The starting design was a 69-residue minibinder with two helices, set against translation initiation factor IF-3. All structures and binding outcomes described here were computed, not measured.

Target: MQIKKNRINKSITAKEVRLVDQNGNMVGVVAIEQALESAQNVDLDLVEIVPDLTPPVCKILDYSKQKYDAKKKASEAKKKQKILTIKEIKLGPNIGDHDYETKLRQARDFLRHGHRIKITMKFRGRELINTEIGLEKLERLIKDTEDIAKVELAPKQEGNQYFLALIAK

Starting design: GEESEEEIEELELQIFEAEEQLSVLIQYLRNLIRNGDGKSYEKEMKRMIELIEEYEKEIEELREKVKNQ

Predicted complex (target, then binder):
């Protein structure tokens, strides 16, 4: 599926829309004329956010501001990606001290060469019962690299994984 | 160079826009589940779940393209 440009205001072709107002309230299905009037009454735009539903979901918002914010965020992400290469280091939650030291040496080498590093820790099966051990390993890595790095992304759990990002000072 | 910078920026913009669309869709589904008290919503919820999965796949593909730049 390809992400399409948002239709706005009179460019919206649907006769009915699922309206989300400027405060985020789900108004429900309304006629396009009513949705347009509602946006005009608050001096905002009607934006077709999810065109792939019937009726499509439309939201009342300031389109120029949304486009500006999106472009600003994309530009900042581009700068970070282009300047530095992200090196991934996989760390097991039950990693032994020898293998930990190997991963630490690898992390320090990448950081000294100006790379950004992303540490990924996956929990498998029964390891999900006690994720605190894994968090302790990530906190240890942060401390063991604090002389040459700073935390870009603090340890964050998403599903069965923890992520940590470090960037050179 | 300049061409690679523009490609990355465009991909990041597409990712951000897709994530915004996904966020709105998820909010709508959650409200439908919370307020759903009719047989007529089952088909609608199924369609929304399928669409959420399509957005997640597209976002994942876009993120892979950024990594390969």
């Amino acid at each position: 599926m390809q992400i399409k440009k948002n239709r706005i205001n009179k460019s919206i072709t649907a006769k009915e829309v699922r309206l989300v107002d400027q405060n985020g309230n789900m108004v429900g299905v309304v006629a396009i004329e009513q949705a347009l009037e509602s946006a005009q009454n608050v001096d905002l735009d009607l934006v077709e956010i999810v065109p792939d539903l019937t009726p499509p979901v439309c939201k009342i918002l300031d389109y120029s501001k949304q486009k500006y914010d999106a472009k600003k965020k994309a530009s900042e992400a581009k700068k970070k990606q282009k300047i530095l290469t992200i090196k991934e280091i996989k760390l097991g939650p039950n990693i032994g001290d020898h293998d930990y030291e190997t991963k630490l040496r690898q992390a320090r080498d990448f950081l000294r060469h100006g790379h950004r590093i992303k540490i990924t820790m996956k929990f498998r099966g029964r390891e999900l019962i006690n994720t605190e051990i894994g968090l302790e390993k990530l906190e240890r890595l942060i401390k063991d690299t604090e002389d040459i790095a700073k935390v870009e992304l603090a340890p964050k759990q998403e599903g069965n994984q923890y992520f940590l990002a470090l960037i050179a000072k | 160079g300049e061409e690679s910078e523009e490609e990355i920026e465009e991909l990041e913009l597409q990712i951000f826009e897709a994530e915004e669309q996904l966020s709105v869709l998820i909010q709508y589904l959650r409200n439908l589940i919370r307020n759903g008290d009719g047989k007529s919503y089952e088909k609608e919820m199924k369609r929304m779940i399928e669409l959420i999965e399509e957005y997640e796949k597209e976002i994942e593909e876009l993120r892979e393209k950024v990594k390969n730049q």

The early part of the binder's first helix lay along a lysine- and alanine-rich target helix, from Ala70 to Lys82. Its later part crossed the target's strands at Ile49, Val50 and Arg18. The second helix met Arg18 and the target's loops around Met1 and Asp52. Each design below mutated the binder of the incumbent, the best design up to that point.

## Design 1

E12Q+F16Y changed Glu12, which rested on target Ala74 and Ala77, and Phe16, which lay against target Ala70 and Lys73. The variant was expected to equal the incumbent in binding. Both new residues kept these contacts, suggesting that neither the charge at 12 nor the extra hydroxyl at 16 mattered much.

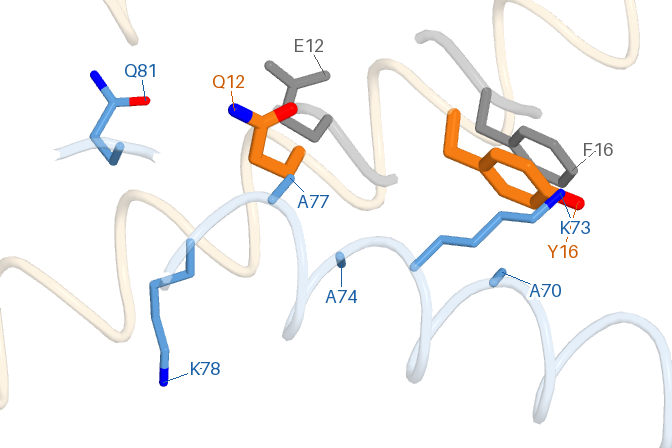
E12Q+F16Y near target Ala70, Lys73, Ala74 and Ala77, with old side chains gray, new ones orange and target residues blue. Only one of the repeated predictions is pictured each time, with dashes for its possible hydrogen bonds; some don't hold up in repeat predictions, and the text doesn't count them.

## Design 2

E9R+E20P replaced Glu9, which touched target Ala74 and Ser75 and paired with Lys78, and Glu20, which only grazed the target. The predicted effect on binding was strongly negative, and no reliable pose emerged. Arginine may have been repelled by the nearby lysines, and proline, lacking a backbone NH, probably disrupted the helix.

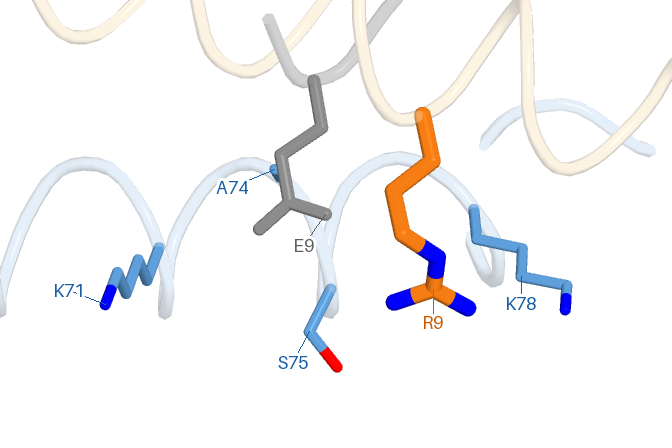
E9R beside target Lys71, Ala74, Ser75 and Lys78.

## Design 3

E5L+Y55M altered Glu5, salt-bridged to target Lys82, and Tyr55, which contacted target Met1 and Ile3. Predicted binding was essentially unaffected. Leu5 settled against target Lys78 and Gln81, while Met55 kept only Met1. The new nonpolar packing may have offset the lost salt bridge and several other lost contacts.

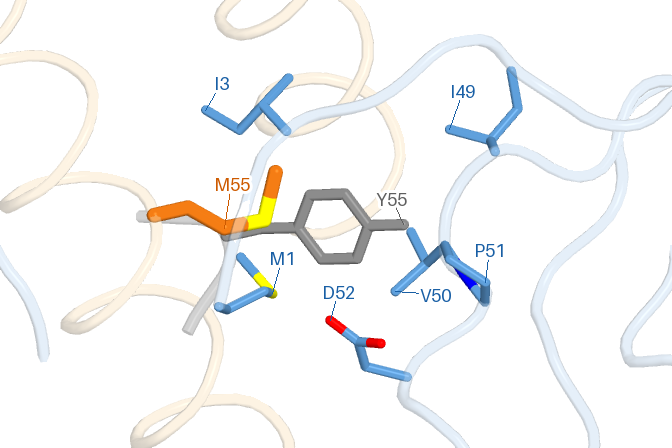
Y55M near target Met1, Ile3, Val50 and Asp52.

## Design 4

V24S+Y28F changed Val24, which sat on target Ile49, and Tyr28, which lay across target Arg18, Met26 and Val57. The variant was expected to fall far short of the incumbent and could not be placed with confidence. Serine offered little to a hydrophobic partner and phenylalanine lacked the hydroxyl, so either might have been responsible.

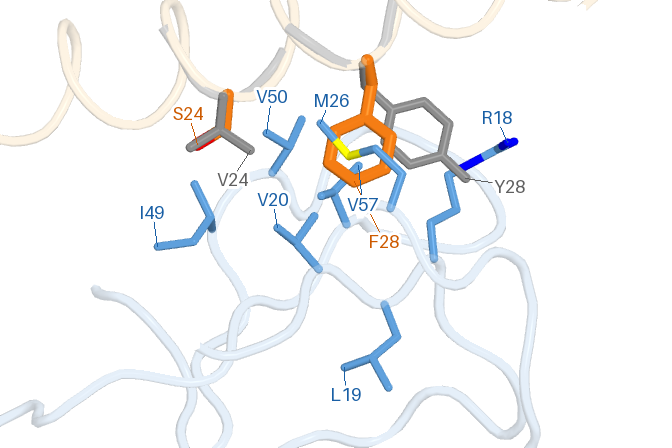
V24S+Y28F laid onto the incumbent's pose, near target Arg18, Met26, Ile49 and Val57.

## Design 5

E9D+M48Q shortened Glu9, the partner of target Lys78, and replaced Met48, which touched target Leu53. The computed effect was negative, leaving the pose uncertain. Aspartate favors helices less than glutamate does, and polar glutamine was probably a poorer match for leucine.

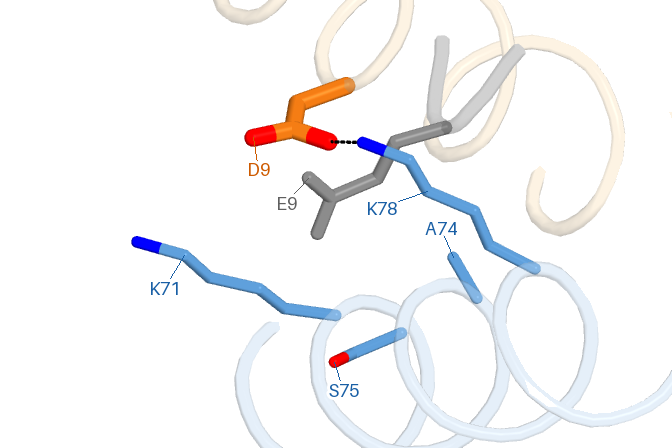
E9D beside target Ala74, Ser75 and Lys78.

## Design 6

E5Q+V66H neutralized Glu5, paired with target Lys82, and replaced Val66, which met target Gln81 through packing and a backbone hydrogen bond. Predicted binding suffered, and there was no dependable pose. Design 3 had tolerated losing both the salt bridge and that hydrogen bond, so poorer nonpolar packing was a plausible cause.

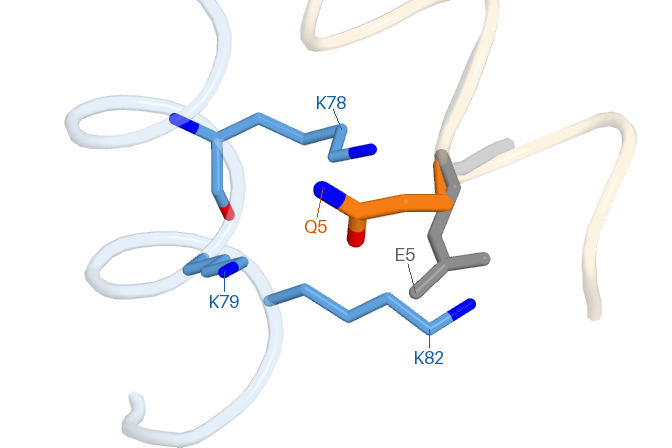
E5Q laid onto the incumbent's pose, near target Lys78 and Lys82.

## Design 7

E2H+L25A changed Glu2, which had no lasting target contact, and Leu25, which rested on target Val50. The variant was expected to bind less well than the incumbent, and its placement was unresolved. Alanine probably left a gap over Val50, although the histidine could not be excluded.

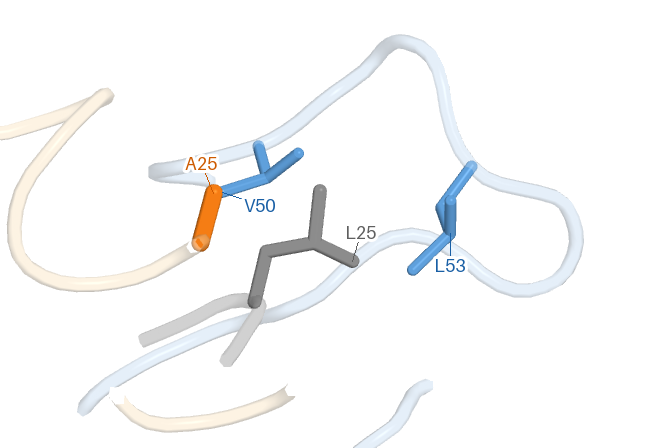
L25A facing target Val50 and Leu53.

## Design 8

E5R+E12M+L25I replaced the residues touching target Lys82, the Ala74 and Ala77 pair, and Val50, respectively. The modelled effect was negative, with no trustworthy pose. Arg5 would have faced a like charge, and isoleucine, branched near the backbone, may have fitted less well than leucine.

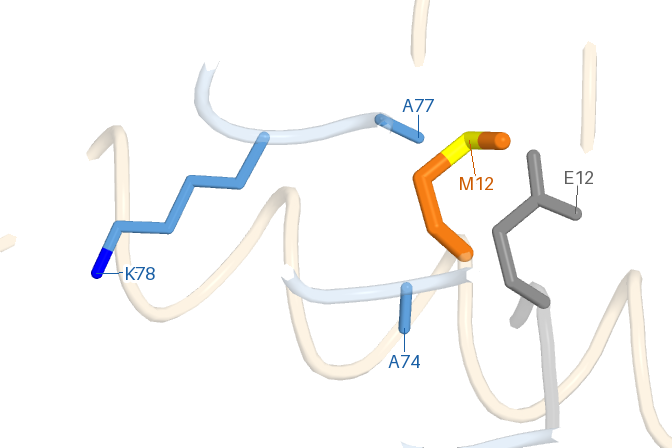
E12M over target Ala74, Ala77 and Lys78.

## Design 9

E9Y+F16Y exchanged Glu9, with its salt bridge to target Lys78, and Phe16, which lay on target Ala70 and Lys73. Predicted binding improved, and this became the incumbent. Tyr9 covered target Ala74 and Ser75 without the salt bridge, while Tyr16 kept the old contacts. Since F16Y had appeared in a neutral design, Tyr9 was the likelier contributor, perhaps because small target side chains left room for a ring.

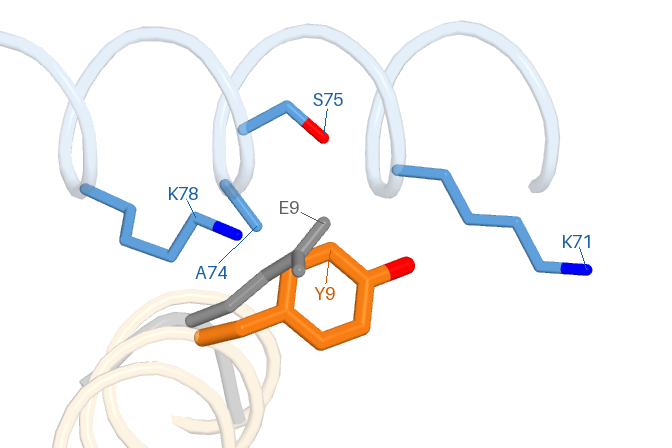
E9Y beside target Lys71, Ala74, Ser75 and Lys78.

## Design 10

E10L+E12F+L22A changed Glu12, on target Ala74 and Ala77, and Glu10 and Leu22, neither in steady contact with the target. The variant was expected to surpass the incumbent, and all three mutations were carried forward. Leu10 reached target Ile3, Phe12 extended to target Lys78 and Gln81, and Ala22 stayed clear. Binder Gln21 also gained a hydrogen bond to the backbone of target Ile49. Broader hydrophobic coverage plausibly outweighed the loss of binder Glu17's salt bridge to target Lys67.

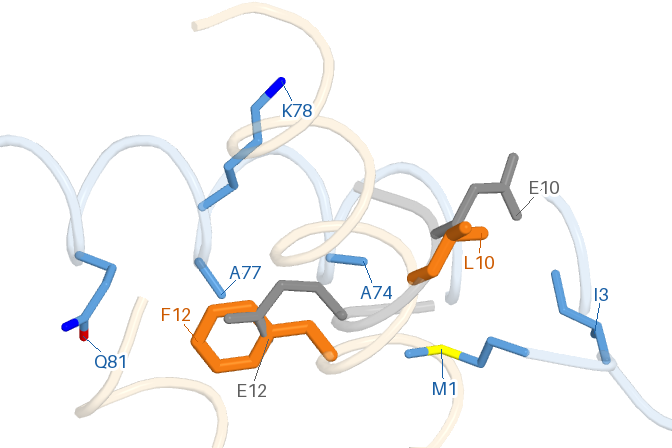
E10L+E12F near target Ile3, Ala74, Ala77, Lys78 and Gln81.

## Design 11

F12Q+Q21K removed the ring spanning target Ala74 to Gln81 and the glutamine bonded to target Ile49. The predicted effect was neutral, so the incumbent stayed. Gln12 touched only the two alanines, and Lys21 lay against Ile49 without the hydrogen bond. Either those lost contacts mattered little or the lysine compensated for them.

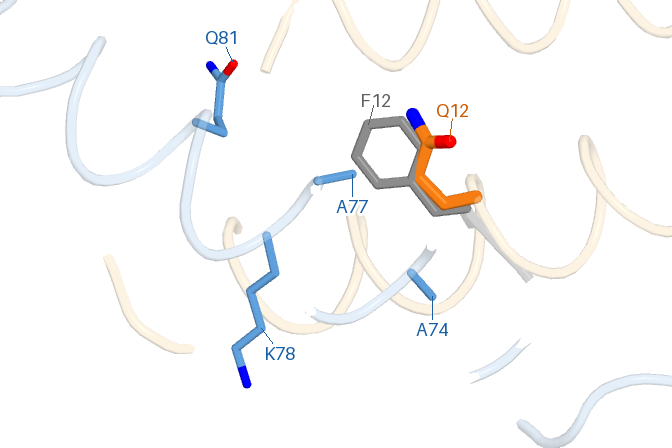
F12Q over target Ala74, Ala77, Lys78 and Gln81.

## Design 12

Y28D+L51I changed Tyr28, on target Arg18 and Met26, and Leu51, on target Asp52 and Leu53. Computed binding suffered badly, and no clear pose was found. Despite its complementary charge to Arg18, aspartate probably could not replace the ring's broad surface, though Ile51 may also have hurt.

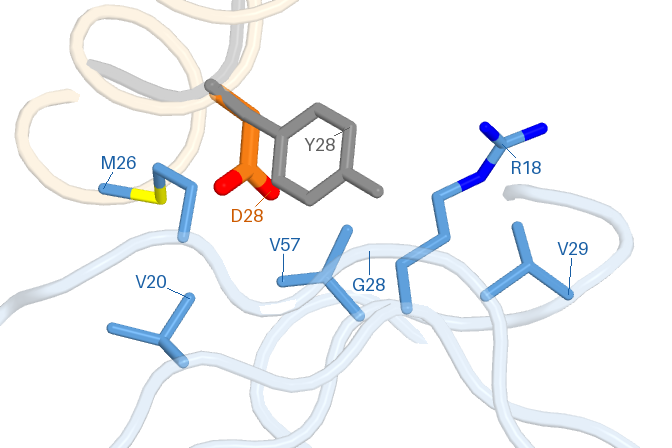
Y28D laid onto the incumbent's pose, near target Arg18, Met26 and Val57.

## Design 13

N31F+E44S replaced Asn31, which touched target Met26, and Glu44, salt-bridged to target Arg18. The variant was expected to fall well short of the incumbent and had no reliable placement. Phenylalanine was a chemically reasonable neighbor for methionine, making the missing acid the stronger suspect.

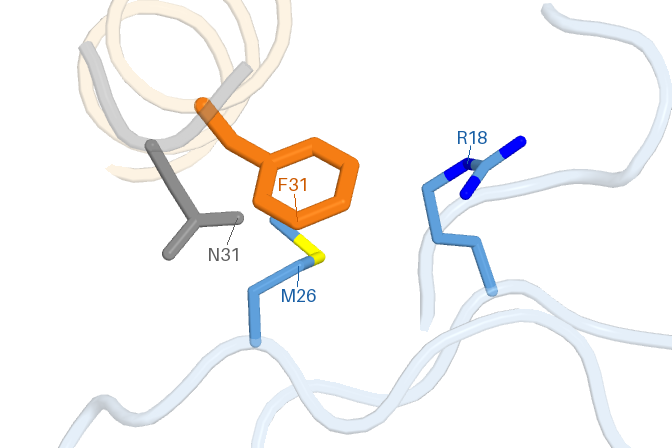
N31F near target Arg18 and Met26.

## Design 14

E20S+L25Q+E44Y altered Glu20, by then paired with target Lys59, along with Leu25 on target Val50 and Glu44 on target Arg18. The predicted effect was strongly negative, and the pose was indeterminate. Removing two salt bridges while putting a polar group against valine offered several possible causes.

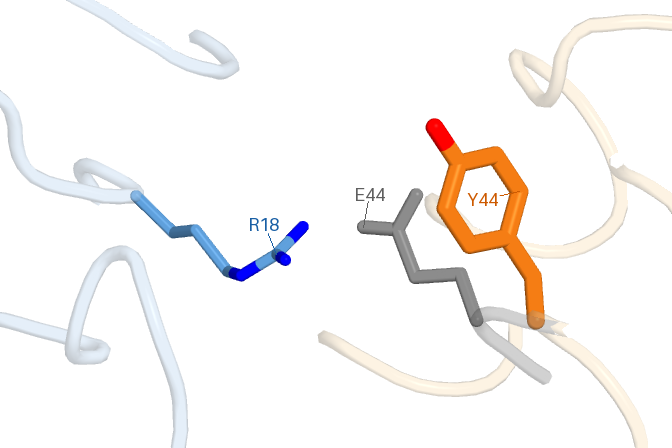
E44Y laid onto the incumbent's pose, beside target Arg18.

## Design 15

Q21V+E44N+Y55E changed Gln21 at target Ile49, Glu44 at target Arg18, and Tyr55, which by then touched target Val50 and hydrogen-bonded to Asp52. Modelled binding suffered greatly, and the binder shifted. Val21 still met Ile49, but Asn44 lost Arg18 and Glu55 merely brushed target Lys4. The broken salt bridge and an acid introduced near Asp52 may both have contributed.

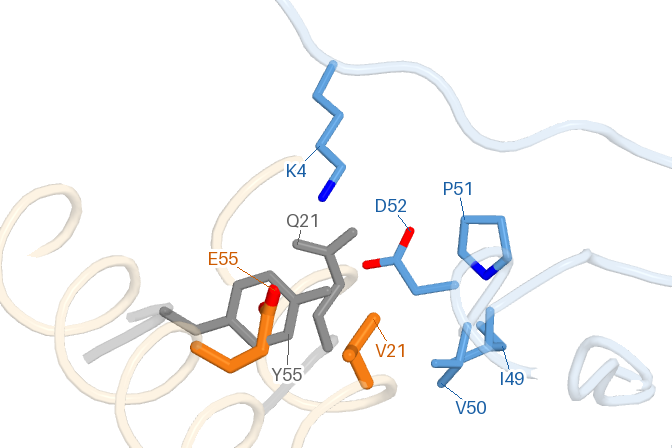
Q21V+Y55E near target Lys4, Ile49, Val50 and Asp52.

## Design 16

L25Y+E44A enlarged Leu25, over target Val50, and truncated Glu44, the partner of target Arg18. The variant was expected to bind far less well than the incumbent, with no convincing pose. Tyrosine may have crowded the site, and alanine could not balance the arginine's charge.

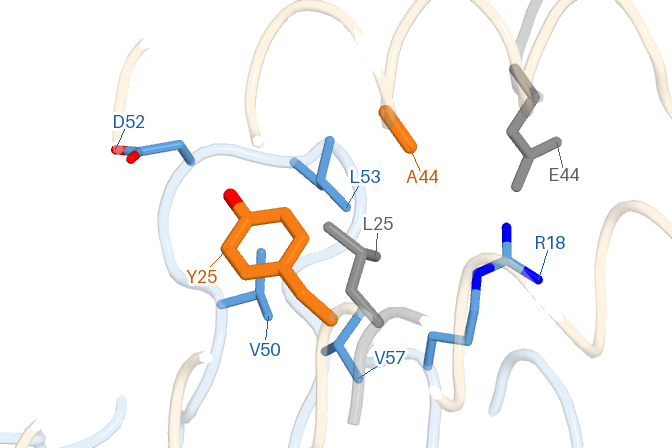
L25Y+E44A near target Arg18, Val50 and Leu53.

## Design 17

Q21R+N31W replaced Gln21, hydrogen-bonded to target Ile49, and Asn31, on target Met26. The predicted effect was positive, making this the incumbent. Arg21 lay against Ile49 without the hydrogen bond, while Trp31 spread over target Met26, Val27 and Gly28. Binder Tyr28 also reached Gly28. Glycine's exposed backbone probably suited a broad, flat ring, although neither mutation was tested alone.

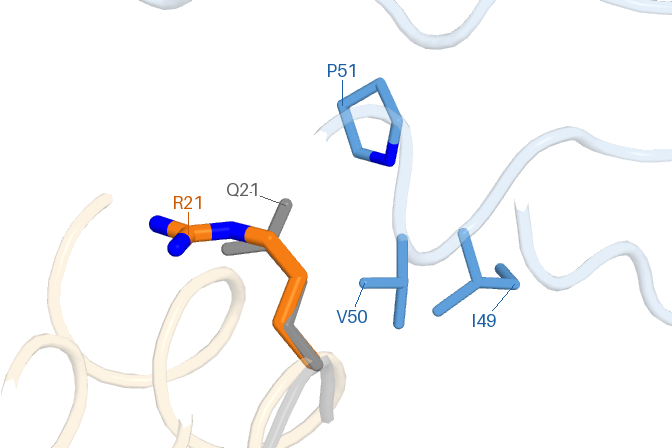
Q21R beside target Ile49, Val50 and Pro51.

## The final design and its interface

Design 17 was the best overall, carrying E9Y+E10L+E12F+F16Y+Q21R+L22A+N31W. It was predicted to bind far better than the starting design, with a confidently modelled interface.

Final design: GEESEEEIYLLFLQIYEAEERASVLIQYLRWLIRNGDGKSYEKEMKRMIELIEEYEKEIEELREKVKNQ

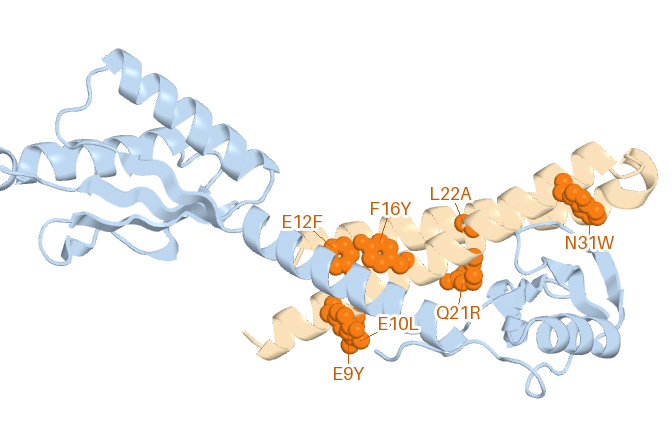
The final complex, with the target pale blue, the binder pale orange and side chains that differ from the start as orange spheres.

Along the target helix, the predictions favored aromatic binder residues at 9, 12 and 16 around target Ala74, although glutamine was tolerated at 12. The salt bridges from binder positions 5 and 9 appeared replaceable by nonpolar packing, but designs with arginine at either position fared poorly.

Over the target's strands and loops, they favored a long side chain at binder position 21 and Val24 against target Ile49, Leu25 against Val50, and Tyr28 and Trp31 around Met26 and Gly28. Binder Met48 and Leu51 supplied hydrophobic cover for target Leu53, Tyr55 hydrogen-bonded to target Asp52, and Glu44 paired with target Arg18.

Every design that replaced binder Leu25, Tyr28 or Glu44 was predicted to bind worse, though always alongside other mutations. The predictions thus favored keeping those three, and avoiding proline within the helix, an acid near target Asp52, and polar substitutes at binder positions 24, 25 and 48.